A binder for this site must pair with the exposed backbone of a β-strand while covering the oily side chains around it, and any polar group it buries needs a partner to replace the lost water. The target is a DJ-1/PfpI domain-containing protein from Alphaproteobacteria, and the binder is a 67-residue minibinder. None of these designs has been made or assayed: structures and binding effects alike are computed.

Target sequence: MNKIDSVEKKIAMMTENGFNEAEFITLQKAIMGKNAHTKIISSHIGLVYSDPKTGNGISYAVDHALSETLAIDYDCLIVVGGSEHIEFLCEEPHAIRLIRAFLRESMPILVVSEGSKLLNVIGDTRFSELSYENEEYLNSDSVFWNINGKGLVATFKIFFETVCSKKLEKSDNKGSRSINSFQDK

Starting binder: DEDAFEYEVEARLEDGRPVSGKILSNGTIIVKPDADHPEETARAFQEAKRAIFSGRRFPVRRRPISV

In silico complex, binder last:
Amino acid sequence: MNKIDSVEKKIAMMTENGFNEAEFITLQKAIMGKNAHTKIISSHIGLVYSDPKTGNGISYAVDHALSETLAIDYDCLIVVGGSEHIEFLCEEPHAIRLIRAFLRESMPILVVSEGSKLLNVIGDTRFSELSYENEEYLNSDSVFWNINGKGLVATFKIFFETVCSKKLEKSDNKGSRSINSFQDK
Amino acid sequence: DEDAFEYEVEARLEDGRPVSGKILSNGTIIVKPDADHPEETARAFQEAKRAIFSGRRFPVRRRPISV
Repeated sequence: MNKIDSVEKKIAMMTENGFNEAEFITLQKAIMGKNAHTKIISSHIGLVYSDPKTGNGISYAVDHALSETLAIDYDCLIVVGGSEHIEFLCEEPHAIRLIRAFLRESMPILVVSEGSKLLNVIGDTRFSELSYENEEYLNSDSVFWNINGKGLVATFKIFFETVCSKKLEKSDNKGSRSINSFQDK
Repeated sequence: DEDAFEYEVEARLEDGRPVSGKILSNGTIIVKPDADHPEETARAFQEAKRAIFSGRRFPVRRRPISV
């Protein structure tokens, strides 16, 4: 364990009913291998329910409502797939506010499968015009899209390195492009 | 080297019914779907999580998780 990896990261998982359970479980396991904590953020308090077609129909406790959530309190944002949960989030004003805040501050975002639609509805077209026929994931700056859940653990590992690099660069009080390029490798 | 673990937790609703769930080392709370009292259930496990992670007494079973 090195000192850079000892800084605990706080992950916001923006989640609504109908989320892809298999993708969520995969990410929870990958996150538990890192020095990080997860907060589940949803439009409502209580429980959030998976799409039963993507798992066993389990639920997770919501940590915070979207209406009270600020991007500055987190290190990154993750949104799994699931058509119903993404369709809901695309029309939820607080979800849109939150993802816009992450984008404005150049904070890391990982979207999975249908989650890329959240970028499209706010006018971010970085992935909508790219060919991805043979790719497992795409990234542009600190925004990642795992296209269909394949290789999600590997995508997360690379994504999390970016999360840790953002903190390191901020800690060094430098925004040098050469440092960012070196560390992103 | 593996720091991943889970707590198997039994909480009780106000009417005395037991509800079972898991609290993962990353803070995530997993509960079987329960349509009757979702907000009360979530609150009970959030309180259990706070007690466990602050070192207070709470009856739990801790299990390592392979990640």

The binder's third strand lies along a target strand, with backbone hydrogen bonds from its Ile29 and Val31 to target Ala61 and Ser59. Its helix covers target Ile45, Gly46 and Leu47, while several loop residues gather around Met32 on a target helix. Each trial makes one mutation in the working design, the best binder so far.

The first trial is Ala35Arg, in a binder loop where alanine only grazes target Tyr49. Under this mutation, the predicted affinity moves upward, and Arg35 joins the working design. The arginine lies against Tyr49, probably because its long chain and flat guanidinium group can cover an aromatic ring that a methyl hardly reaches. The gain comes even though binder Asn26 loses its hydrogen bonds to target Gln28 and Thr38 in this model.

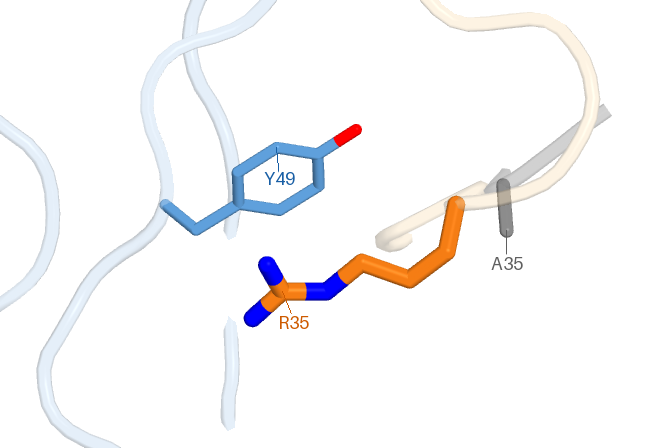
Ala35Arg beside target Tyr49, with the old side chain in gray, the new one in orange and the target in blue. These views use one predicted model apiece and draw its polar contacts as dashes; the text goes by what most predictions agree on, which may be fewer bonds.

Ile30Ala shortens a third-strand side chain that rests on target Ile58 and Tyr60. The variant is predicted to bind the target more avidly than the working design, so Ala30 is carried forward with Arg35. Alanine still touches both residues. Nearby, binder Leu24 now meets target Gln28, and binder Asn26 regains its hydrogen bond to Gln28 and touches target Ile31. Isoleucine may have been bulkier than this spot needs, with a methyl letting the neighboring surfaces settle together.

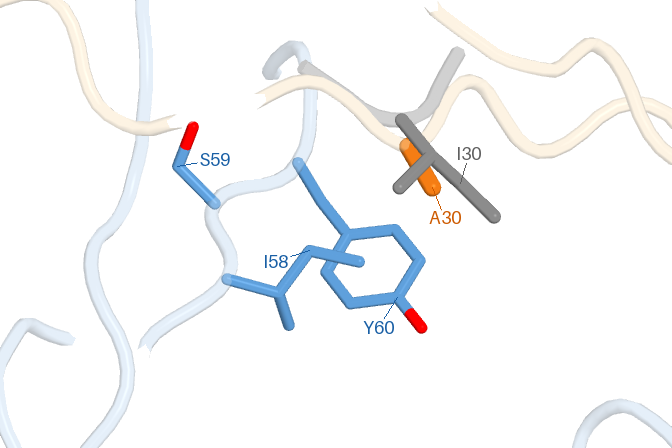
Ile30Ala with target Ile58, Ser59 and Tyr60.

Phe5Tyr adds a hydroxyl to a ring on the binder's first strand that scarcely reaches target Met32. In this model, it appears to leave the binder no better or worse at binding, and Phe5 stays. Tyrosine's contact is just as marginal. Binder Glu2 gains contacts with target Gly33 and Lys34, including a backbone hydrogen bond to the glycine, but extra contacts need not bring a net benefit.

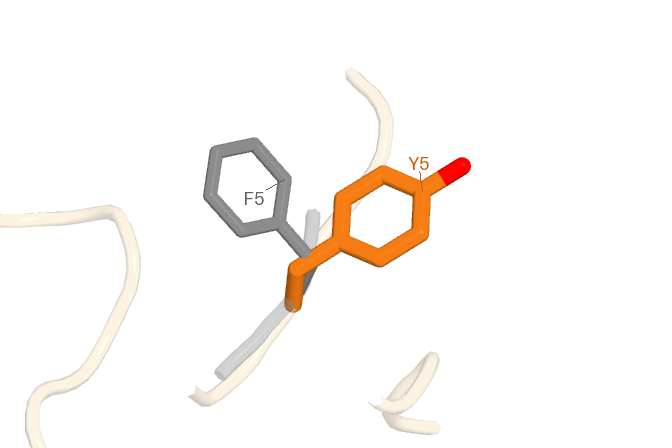
Phe5Tyr, with no target residue near enough to be drawn.

Ala42Lys changes a residue of the binder's helix that sits against target Gly46 and Ala61. Under this mutation, the computed affinity moves downward, so alanine is kept. Lysine holds both contacts and adds hydrogen bonds to the backbone of target Ile45 and Val62, but binder Asn26 loses its bonds to target Thr38 and its contact with Ile31. A plausible reading is that fitting a long, charged chain into a snug space disturbs the interface more than the new bonds repay.

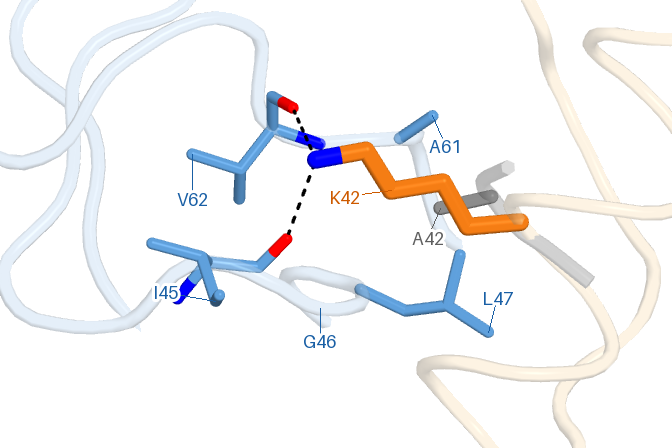
Ala42Lys among target Ile45, Gly46, Leu47, Ala61 and Val62.

Ile65Val trims a loop residue near the binder's C-terminus that leans on target Met32. The variant is expected to bind about as well as the working design, which keeps Ile65. Valine still reaches the methionine, suggesting that the extra carbon is dispensable.

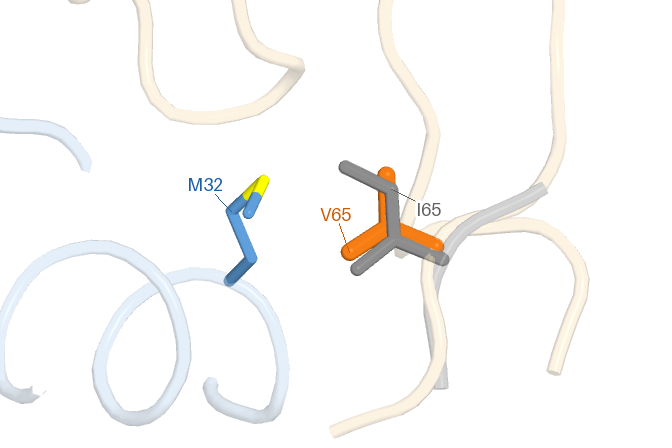
Ile65Val next to target Met32.

Glu39Leu removes a charge from the binder's helix, where glutamate lies over target Ile45 and Gly46. In the model, binding appears neither better nor worse, and the mutation is set aside. Leucine touches Ile45 but no longer Gly46, so its greater hydrophobicity may find little extra surface to bury.

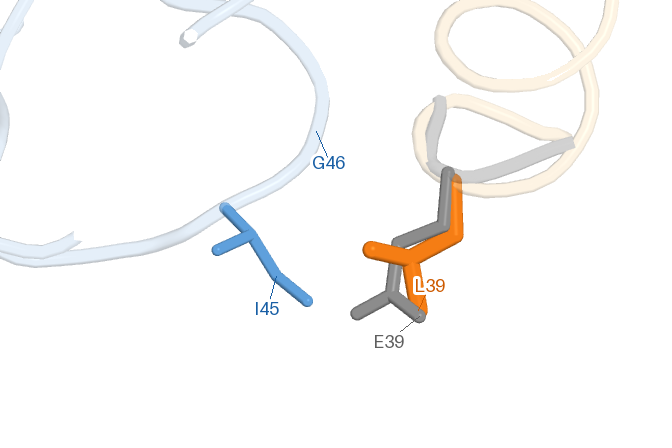
Glu39Leu with target Ile45 and Gly46.

Glu14Ala alters a binder loop residue that has no consistent contact with the target. The predicted affinity does not move, and Glu14 remains. Alanine likewise finds no lasting partner, as fits a position outside the interface.

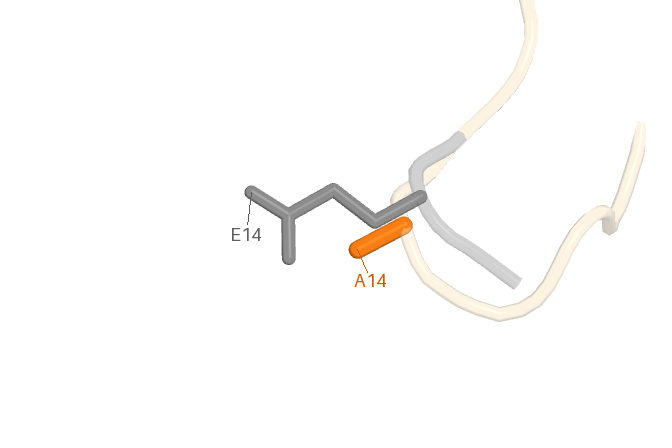
Glu14Ala, with no target residue within drawing distance.

Lys49Arg swaps one positive side chain for another on the binder's helix, close to the similarly charged target Lys39. The variant is predicted to bind about as avidly as the working design and is not adopted. Arginine forms a salt bridge with target Asp63 but remains near Lys39. The repulsion presumably persists, and a salt bridge often gains little over leaving both charges in water.

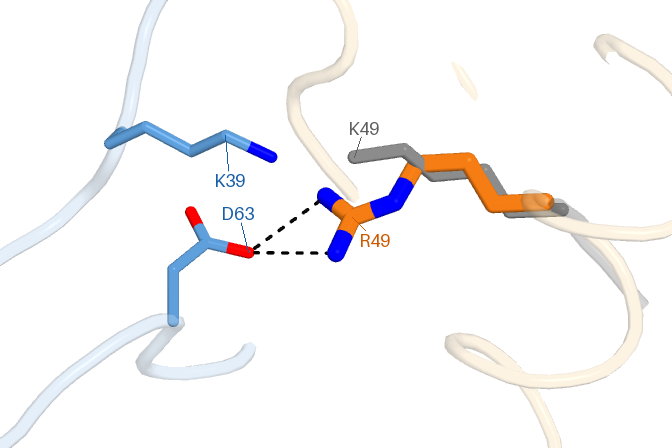
Lys49Arg near target Lys39 and Asp63.

Lys32Ser shortens a binder loop residue that just brushes target Ser59. In this model, the binder appears no better or worse for it, so lysine stays. Serine makes only glancing contact with target Ile58 and Ser59, which suggests that neither side chain contributes much.

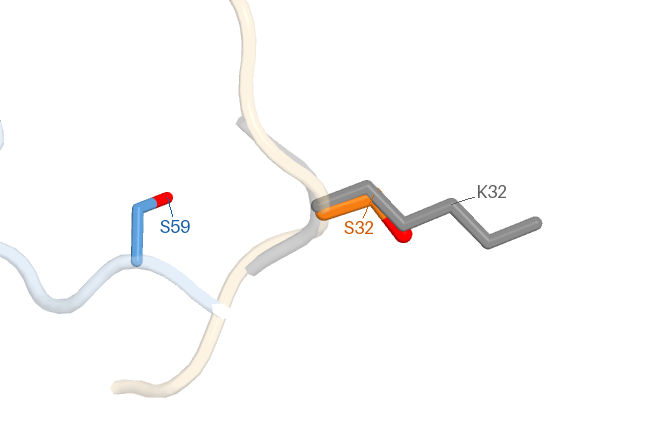
Lys32Ser beside target Ser59.

Glu39Tyr returns to the binder glutamate that covers target Ile45 and Gly46. Under this mutation, the modelled affinity holds steady, and the working design is unchanged. The ring touches the same two residues. With acidic, aliphatic and aromatic side chains faring alike, the position seems permissive.

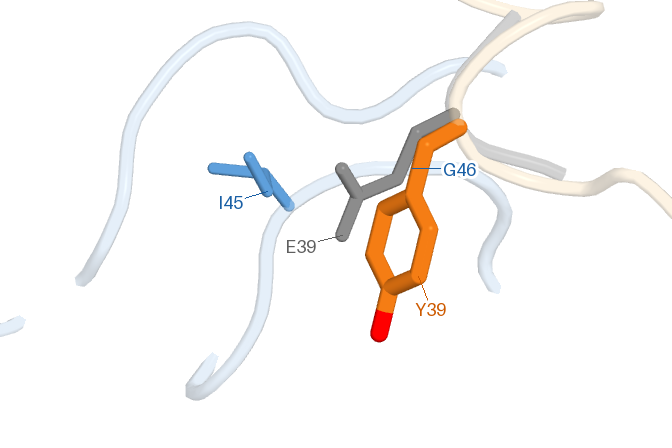
Glu39Tyr with target Ile45 and Gly46.

Asp34Phe replaces a binder loop residue joined to target Tyr49 by a hydrogen bond involving the backbone. The variant is expected to bind about as well as the working design, and Asp34 is retained. The bond disappears, and phenylalanine only skims target Leu47 and Tyr49. Binder Thr41 gains contact with Leu47, while binder Ala30 and Pro33 lose target Ile58, and Pro33 also loses Tyr49. These shifts may offset one another, though the contacts alone do not explain the even result.

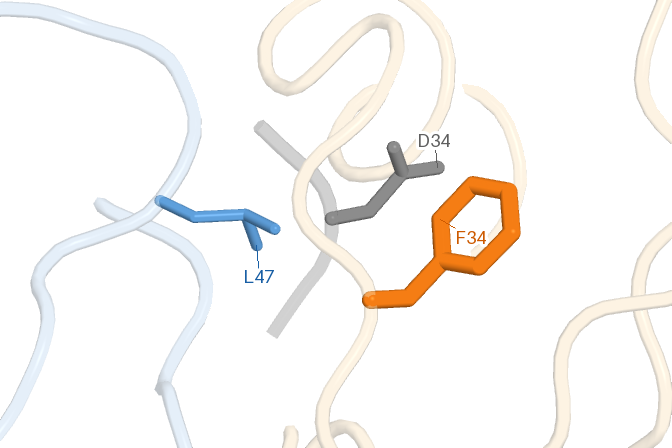
Asp34Phe near target Leu47.

Thr41Ile makes a residue of the binder's helix more hydrophobic, at a spot where threonine hardly meets target Leu47. In the model, this appears to leave binding where it was, so threonine stays. Isoleucine's contact is equally faint, and an oily side chain probably helps little unless it is buried.

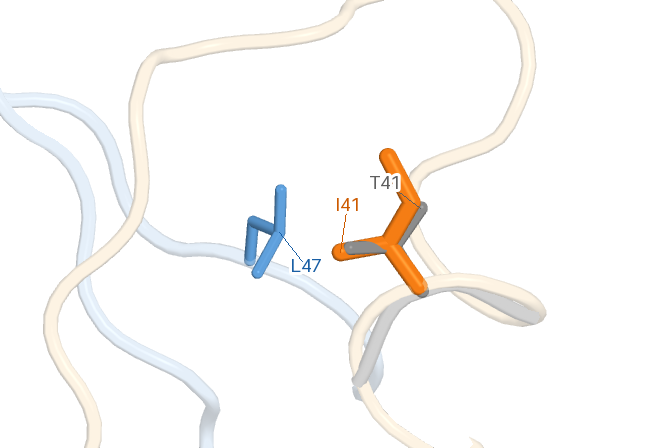
Thr41Ile beside target Leu47.

Thr28Ser removes a methyl from the binder's third strand, where threonine hydrogen-bonds to target Gln28 and nestles against it, Thr38 and Ile40. The predicted affinity stays level, and Thr28 is kept. Serine preserves the hydrogen bond but rests on target Tyr60 instead, while binder Leu24 and Asn26 lose some packing on the target helix. The shared hydroxyl may matter more than the methyl, though no trial removes it.

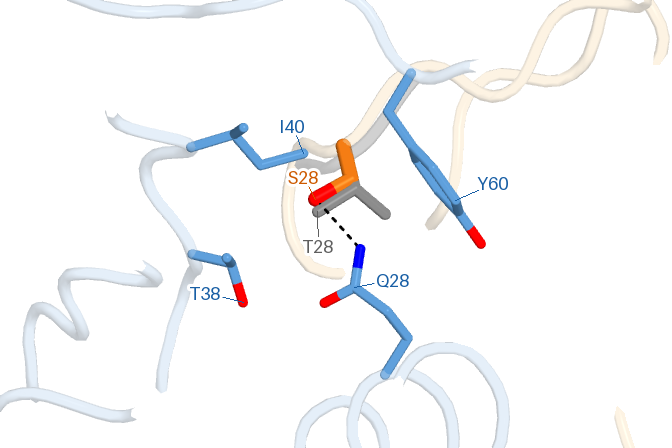
Thr28Ser among target Gln28, Thr38, Ile40 and Tyr60.

Asn26Phe puts an aromatic ring in the loop before the binder's third strand. In the working design, asparagine hydrogen-bonds to target Gln28 and Thr38, pairs backbone to backbone with Thr38, and touches Ile31 and Met32. The variant is predicted to bind far less avidly, and Asn26 remains. Phenylalanine lies against Gln28 and Met32 but makes none of those bonds. Binder Leu24 also loses Gln28 and Met32, and binder Thr28 loses Thr38. The ring cannot replace an amide's donor and acceptor, and its bulk probably pushes its neighbors off the target.

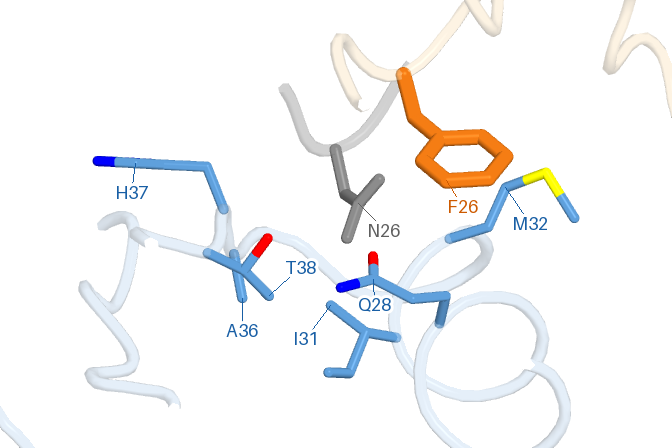
Asn26Phe with target Gln28, Ile31, Met32, Ala36, His37 and Thr38.

Asp3Ser removes a charge near the binder's N-terminus, where aspartate lightly brushes target Met32. In this model, it appears to leave the binder no better or worse at binding, and it is not kept. Serine is just as peripheral, which likely explains the indifference.

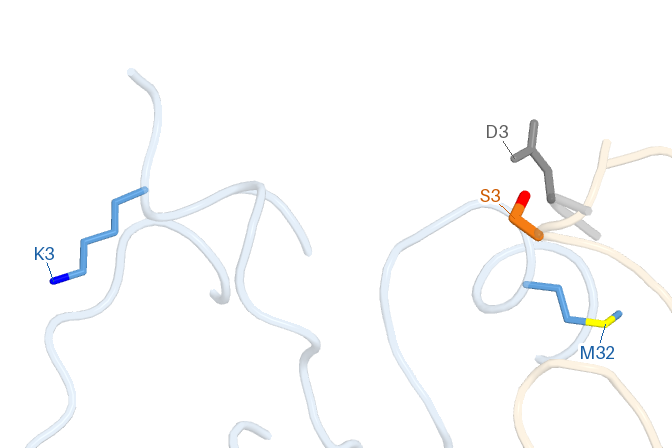
Asp3Ser with target Lys3 and Met32.

The best design overall carries Ala35Arg and Ile30Ala. It is predicted to bind far better than the starting binder, and its interface is modelled with confidence.

Final binder: DEDAFEYEVEARLEDGRPVSGKILSNGTIAVKPDRDHPEETARAFQEAKRAIFSGRRFPVRRRPISV

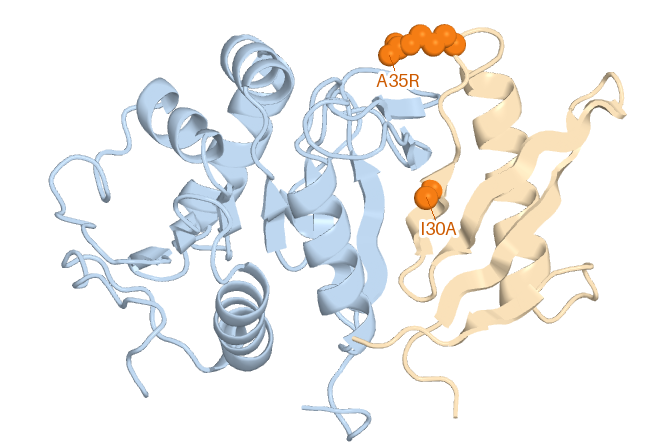
The final complex, with the target in pale blue, the binder in pale orange and the side chains changed by Ile30Ala and Ala35Arg as orange spheres.

Against this target, the predictions favor a binder whose Ile29 and Val31 pair with the backbone of target Ala61 and Ser59, with a compact polar residue, Asn26, bonding to target Gln28 and Thr38. Either threonine or serine at binder position 28 supplies a further bond to Gln28. Alanine is preferred over isoleucine at position 30, facing target Ile58 and Tyr60, and over lysine at 42, facing target Gly46 and Ala61. Position 35 benefits from arginine's reach to target Tyr49. Nonpolar binder residues at 4, 24 and 65 cover target Met32, while the substitutions tried at 3, 5, 14, 32, 34, 39, 41, 49 and 65 make little predicted difference. The things to avoid are bulk where the chains already fit closely and, above all, a large hydrophobic ring in place of the hydrogen-bonding amide at binder position 26.